# A nanobody against carboxy-S-adenosyl-L-methionine synthase

Target, bacterial carboxy-S-adenosyl-L-methionine synthase: MKKDTLFATRKEPVPAFDFNESVASVFSDMLERSVPMYRESITRQAELALDFYRSKTLIYDLGCSHGNFGMLAGKRFGDRPFSMVGVDSSPPMIEKYKQRLEQESFRDNIVLVCDRVENLCLGNASVVVVNLTLQFLSLDRRDTLISDIYTALVPGGILLLTEKVLAWDSSIAAVHLDYYSRFKRENGYSELEISQKREALENVLVPETLEVHQQRLARAGFDRMDVWLKWFNFASMIAVKPERPGK

Starting binder, a 124-residue nanobody (VHH): QVQLVESGGGLVQAGGSLRLSCAASRRLSSFFAVAWFRQAPGKEREFVAKIIWLIGDTTYGDSVKGRFTISRDKGKNTVYLQMDSLKPEDTAVYYCAAGKAVRKTNRPEDYDYWGQGTQVTVSS

Predicted complex (target, then binder):
């Protein structure tokens, strides 16, 4: 795993964050050291996907990047049949994911699509995963994506959503940012790295409150939802599409 | 590089049946969808059918719905088009196509790779 040092040297100006080749080369390390409880979150997501997956349906990994969820889920499925579509608009991320899949027995269970998630006709899914992706979409497109996901899910299907979240109170939000900076320092990032990456993300990553996410899910038609993992400014959520009437 | 090779074309009487095959030089599991298009002389390429490789879901053009069936054999890495109740207006060159991404439309520009085509002629 190549170590992330992308912001280790002073930059003037700090460029906007871009999911380019340099990011792709260090992305596993970046996630492990920048996303609190990342391995716990994706491990439980893989287990939830296995439990809720229905034969002859799809798992969608929207914003799949270089495939950390898909690699873990594929190993957890083992010899059990499954079908997954990984979607990401970054060509270098998709290329890295292809390379990782070539060594795996489940490579033929996963199709990779290099495109924006908005351009796909989603359908016939029992599991949809959206990890740290909705926060990069413009606010007006988020409602549409969640509605499309709801429509694509079979009855009883699930959405697994992990997002950076905003506290409703500004003073508590400041505590969250402080603890997030402490987390990154504890994981070996310098003050320069922390400040430069924050600046690079300032206008491209737009977090929302849990309440806004919950309202969006409810408006789309999800009738059961829960936050099952929360760390200050990060949350992992499950939303369930209503079952068919039980008769 | 992907090579798609169609076979099974030929001359058939109206009301008859024909089965086309599309074989690929690379695993079709690397594509989201495999489709058949057709082109009659002097006309644009027309969508006939597509199959979502992973799950087998199918979509048909209005002019062939109920008469044609697209299918796949994962073990043979092959896609088929079973054409029943053939009409003279089904006469065309039939093309196999494969795409990495599926747009909201079933247009030729949504597919990255194309076969050379096989002629189907339906006599009255």

The site was a surface of target strands, including Leu58, Ser83, Val85 and Val111, bordered by helices and loops that carried charged residues. Numbering here is sequential along each chain and follows no antibody scheme.

All three of the binder's recognition loops, or CDRs, reached the site. In CDR1, Arg27 and Ser29 engaged target Asp108, while Phe32 rested on target Val85. In CDR2, Leu54 and Ile55 lay against target Leu58, and Asp57 formed a hydrogen bond with target Asn124. In CDR3, Arg103 formed a salt bridge with target Asp115.

None of these binders was made or assayed, so every structure and outcome is a prediction. Each design was built from and compared with the parent sequence, meaning the best design up to that point.

## CDR3 beside target Lys98

When binder lysine 100 was mutated to methionine, predicted binding to the target went down sharply. Lys100 had sat close to Lys98 on a target helix, a pairing of positive charges that would ordinarily repel. Methionine removed the charge and kept a long, flexible side chain, yet it could not be placed with confidence. The contacts did not explain the loss.

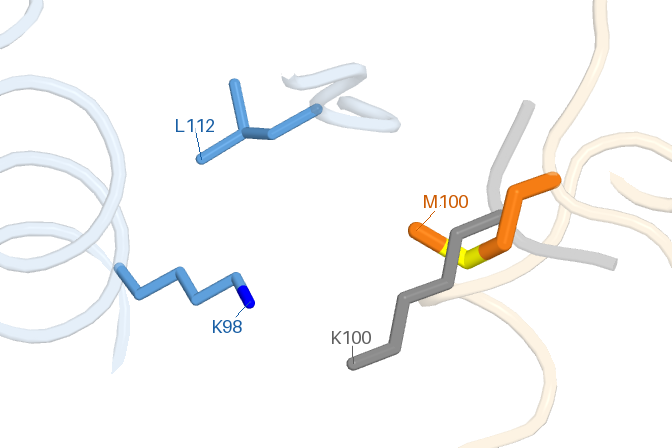
Binder lysine 100 to methionine near target Lys98 and Leu112, with the old side chain in gray, the new one in orange and the target's residues in blue. Each close-up shows one of several predicted models, with close polar atoms joined by dashes; the text goes by what most predictions agree on, which may be fewer bonds.

Following the mutation of binder lysine 100 to arginine, modelled binding was greatly reduced. Arginine kept the positive charge that had been near target Lys98, spread over a broader, flat group, and no reliable pose emerged. Since a neutral and a charged replacement both fared badly, the preference for lysine probably involved more than charge. Lys100 stayed.

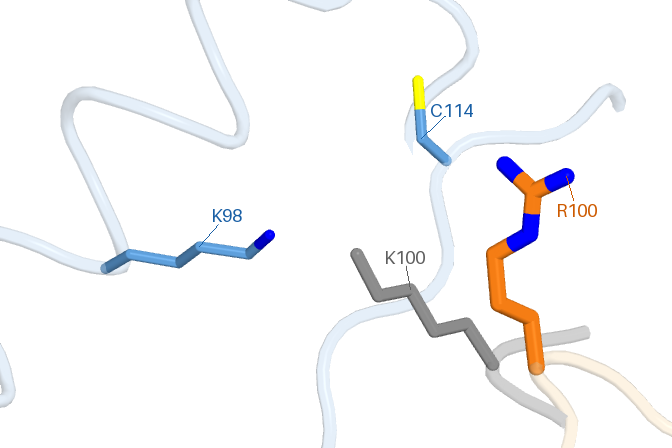
Binder lysine 100 to arginine, laid onto the earlier design's pose, with target Lys98 and Cys114.

## The strand surface and its bordering loops

A quick look at binder leucine 54 to threonine suggested that it badly hurt predicted binding. Leu54 had nestled among target Leu58, Ser83, Asn109 and Val111, whereas the placement of Thr54 was uncertain. Threonine is shorter and more polar, and it branches next to the backbone, so it probably could not cover the same partly hydrophobic patch.

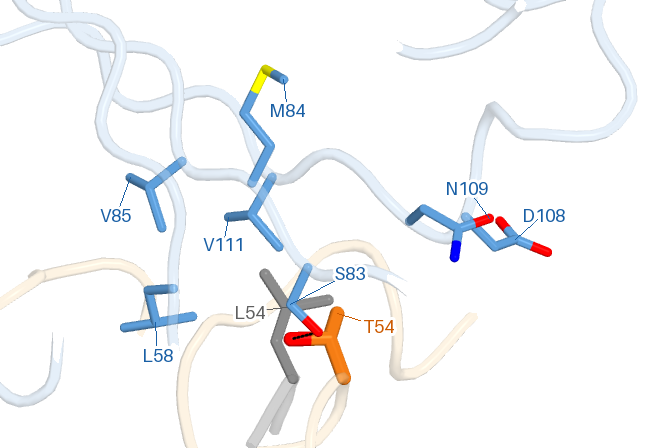
Binder leucine 54 to threonine, with target residues including Leu58, Ser83, Asn109 and Val111.

Next came binder lysine 104 to leucine, which hurt computed binding. This CDR3 lysine had no consistent contact with the target, and the leucine design gave no dependable pose to compare it with. The mutation traded a charged side chain for a hydrophobic one, but no lost contact accounted for the result.

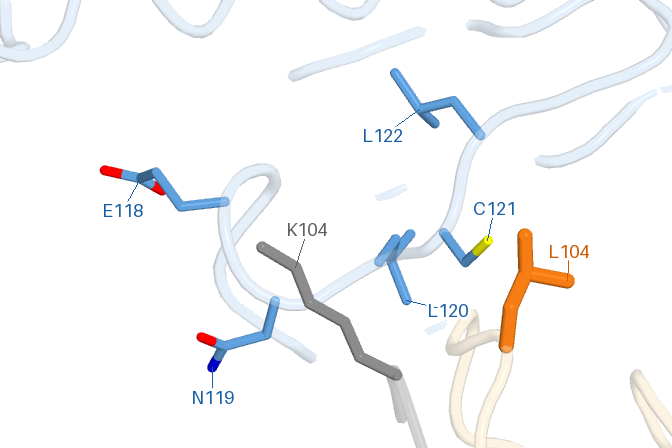
Binder lysine 104 to leucine, laid onto the earlier design's pose, beside target residues Glu118 through Leu122.

For binder phenylalanine 32 to leucine, the predicted result was a loss of binding relative to the parent sequence. The ring of Phe32 had lain against target Val85, and Leu32 could not be positioned reliably. Hydrophobic character alone seemed insufficient here, perhaps because the smaller side chain lacked the ring's reach and flat face.

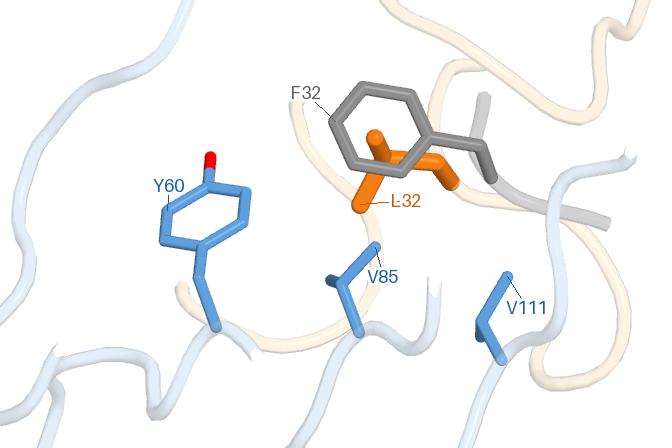
Binder phenylalanine 32 to leucine, with target Tyr60, Val85 and Val111.

When binder isoleucine 55 was changed to leucine, expected binding went down. Ile55 had pressed against target Leu58 on a strand and Asn124 in a loop, while the pose with leucine was unresolved. The two side chains are the same size and differ in where they branch, so shape may have mattered, either for the fit or for the conformation of CDR2. The starting binder remained the parent sequence.

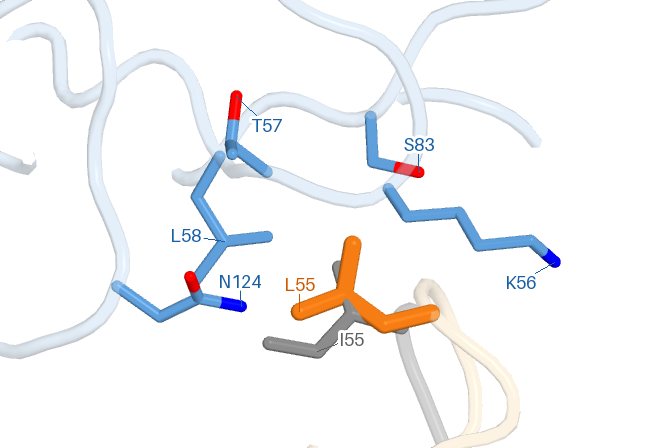
Binder isoleucine 55 to leucine, with target Lys56, Thr57, Leu58, Ser83 and Asn124.

## CDR1 and CDR3 around target Arg107 and Cys121

Following the mutation of binder serine 30 to aspartate, predicted binding was enhanced. Ser30 had lacked a steady partner on the target, whereas Asp30 formed a salt bridge with target Arg107. That arginine had also been close to the binder's positive Arg27, so a negative charge plausibly suited this edge of the site. This design became the parent sequence.

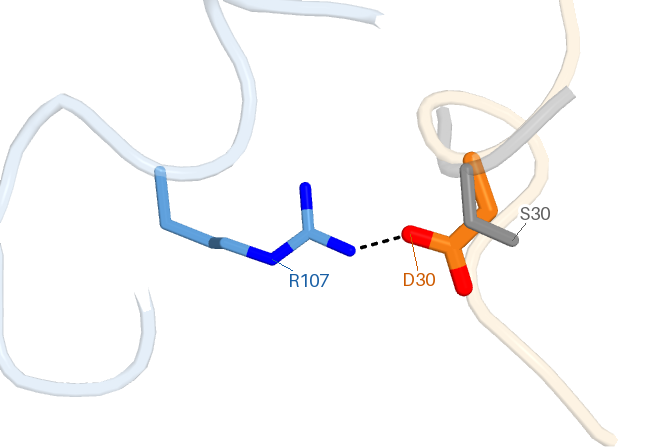
Binder serine 30 to aspartate, with target Arg107.

A quick pass on binder valine 102 to isoleucine suggested that it helped modelled binding. In the parent sequence, Val102 lay against target Val113 and Leu120, and its backbone formed a hydrogen bond with the backbone of target Cys121. Ile102 kept all of these interactions. Isoleucine preserves valine's branching and adds one carbon, so it may have filled the same hydrophobic space more completely. The mutation was carried forward with Asp30.

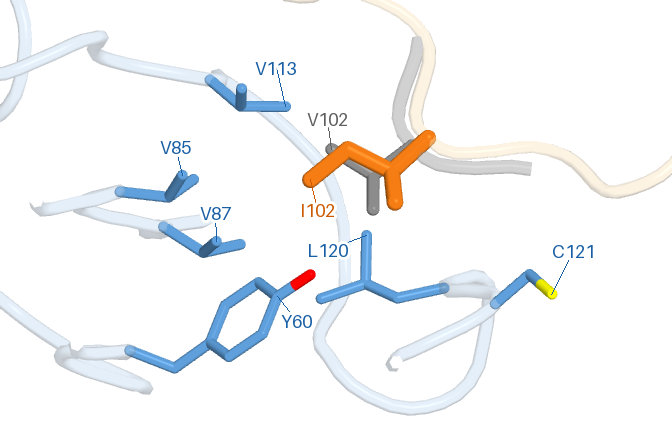
Binder valine 102 to isoleucine, with target residues including Val113, Leu120 and Cys121.

Then there was binder alanine 33 to serine, which helped computed binding. Neither residue made a lasting contact with the target, so the interface offered no direct explanation. The added hydroxyl might have influenced how CDR1 presented the neighbouring Phe32, though that was only a guess. Ser33 joined Asp30 and Ile102 in the parent sequence.

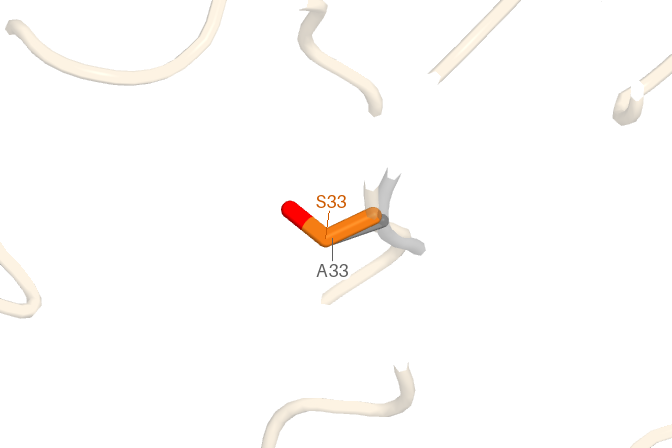
Binder alanine 33 to serine, with no target residue near enough to be drawn.

Binder lysine 104 to leucine was examined again in this new background, and the result was a large predicted loss relative to the parent sequence. Lys104 now rested against target Cys121, and Leu104 did the same. Elsewhere, binder Phe32 gained contact with target Leu58, and binder Ile102 with target Tyr60 and Val85. The added packing did not explain the decline. Leucine had lost ground in both backgrounds, which suggested that lysine's charge or flexibility suited this part of the loop, and Lys104 was kept.

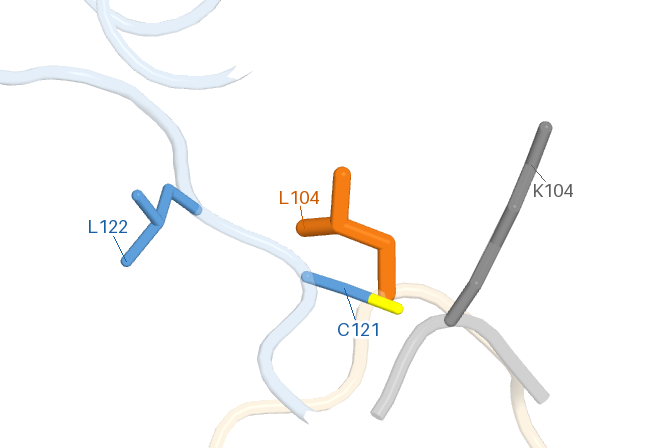
Binder lysine 104 to leucine, with target Cys121 and Leu122.

## The target's Asp108 helix and the adjoining strands

When binder serine 29 was mutated to asparagine, predicted binding went down steeply. Ser29 had sat against target Asp108 and formed a hydrogen bond with it. Asn29 still touched that residue, but its hydrogen bond went to the backbone. Further away, binder Arg103 gained contact with target Asn119, and binder Ile55 lost contact with target Thr57. The short hydroxyl probably matched the distance to the aspartate, while the longer amide may have nudged the binder into a poorer fit.

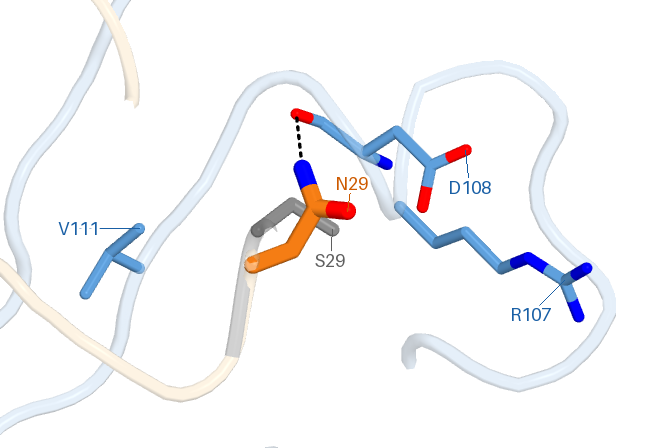
Binder serine 29 to asparagine, with target Arg107, Asp108 and Val111.

Following binder leucine 54 to threonine, this time in the updated parent sequence, modelled binding was greatly reduced. Leu54 had kept its place among target Leu58, Ser83, Asn109 and Val111, and its backbone also formed a hydrogen bond with target Ser83. Threonine again gave no trustworthy pose. A large loss in both backgrounds strengthened the inference that this patch called for leucine's hydrophobic bulk.

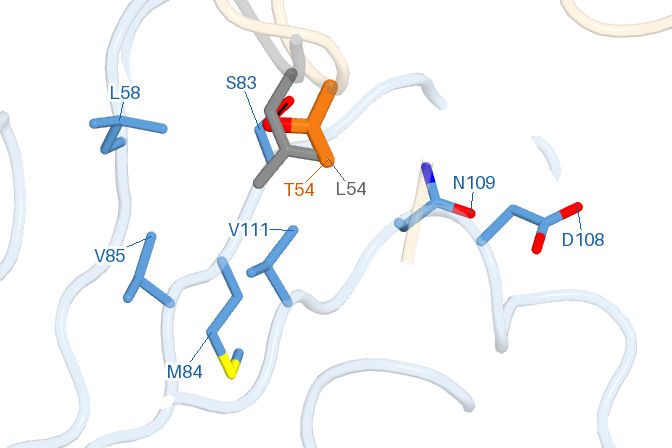
Binder leucine 54 to threonine, with target residues including Leu58, Ser83, Val85, Asn109 and Val111.

A brief check of binder aspartate 30 to lysine indicated that it severely hurt expected binding. In this parent sequence, Asp30 only grazed target Val111, and its earlier salt bridge was no longer evident. Lys30 brushed target Glu102 and Val111, while binder Arg27 gained packing against target Asp108. These small changes did little to explain the loss. Still, aspartate had outperformed both serine and lysine, consistent with a preference for negative charge in the vicinity of target Arg107. Asp30 was retained.

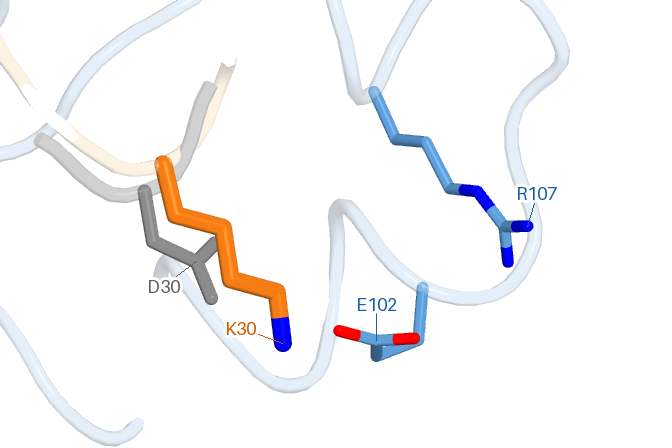
Binder aspartate 30 to lysine, with target Glu102 and Arg107.

Another design took binder phenylalanine 32 to methionine. It hurt computed binding by a wide margin. Phe32 had still been seated on target Val85, and no confident placement was found for Met32. Methionine is hydrophobic but flexible and, like leucine, has no ring. Together, the two replacements suggested that a rigid aromatic side chain suited this strand surface.

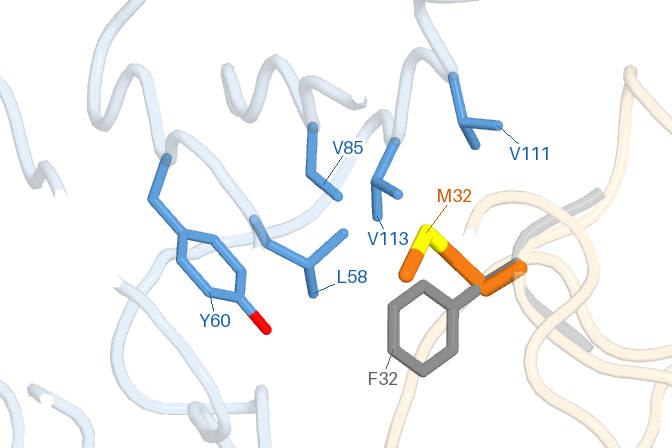
Binder phenylalanine 32 to methionine, with target Leu58, Tyr60, Val85, Val111 and Val113.

Predicted binding was examined for binder phenylalanine 31 to tryptophan, and the result was a large loss relative to the parent sequence. Phe31 had made only glancing contact with target Val111, and the pose with tryptophan was uncertain. So light a contact could hardly explain the outcome, although the larger ring may have crowded CDR1 itself. The parent sequence was unchanged.

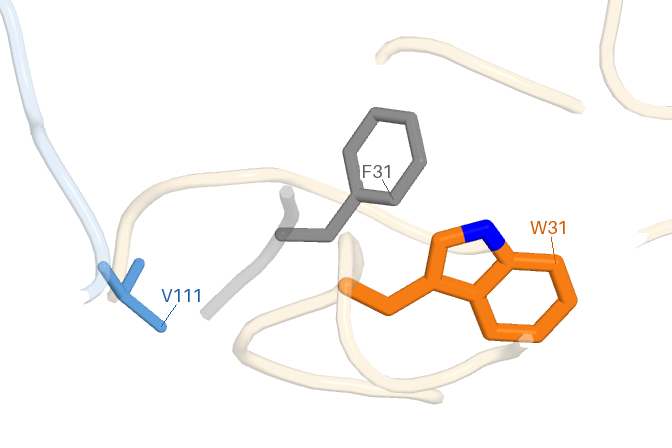
Binder phenylalanine 31 to tryptophan, with target Val111.

## The whole interface

The best design overall combined serine 30 to aspartate, alanine 33 to serine and valine 102 to isoleucine. It was predicted to bind far better than the starting nanobody, and its interface was modelled with moderate confidence.

Final binder: QVQLVESGGGLVQAGGSLRLSCAASRRLSDFFSVAWFRQAPGKEREFVAKIIWLIGDTTYGDSVKGRFTISRDKGKNTVYLQMDSLKPEDTAVYYCAAGKAIRKTNRPEDYDYWGQGTQVTVSS

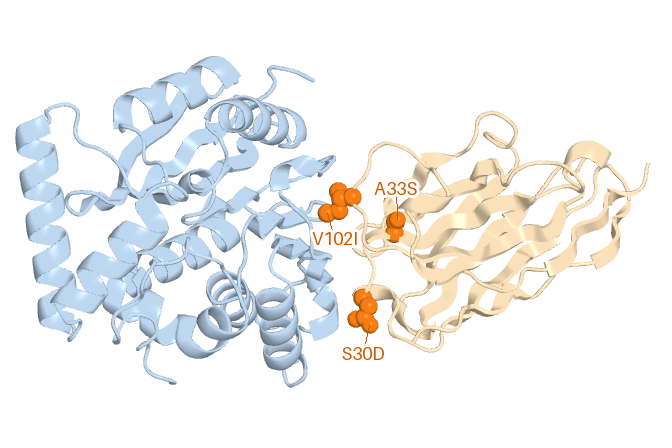
The final complex, with the target in pale blue, the binder in pale orange and the side chains that differ from the start as orange spheres.

The predictions favored a binder that covered the target's strands with hydrophobic side chains of particular shapes. Binder position 32 did best with an aromatic ring on target Val85, and position 54 with leucine among target Leu58, Ser83, Asn109 and Val111. Isoleucine was preferred at binder position 55, against target Lys56, Thr57, Leu58 and Asn124. It was also preferred at position 102, which lay against target Val113, Leu120 and Cys121 and shared a backbone hydrogen bond with that cysteine.

Around this patch, the predictions favored a small hydroxyl at binder position 29 for target Asp108, an acidic residue at 30 and serine at 33, although the latter two had no firm target contact in the final model. Binder Arg27 formed salt bridges with target Glu102 and Asp108, binder Arg103 paired with target Asp115, and binder Asp57 formed a hydrogen bond with target Asn124. Those three binder positions were never varied, so their importance was inferred from contacts alone.

The predictions argued against a smaller, polar residue at binder position 54, the loss of the ring at 32, shifted branching at 55, extra bulk at 29 or 31, and a positive charge at 30. They also favored keeping the binder's Lys100 and Lys104, even though the first had sat near a like charge and replacing the second had added hydrophobic contacts.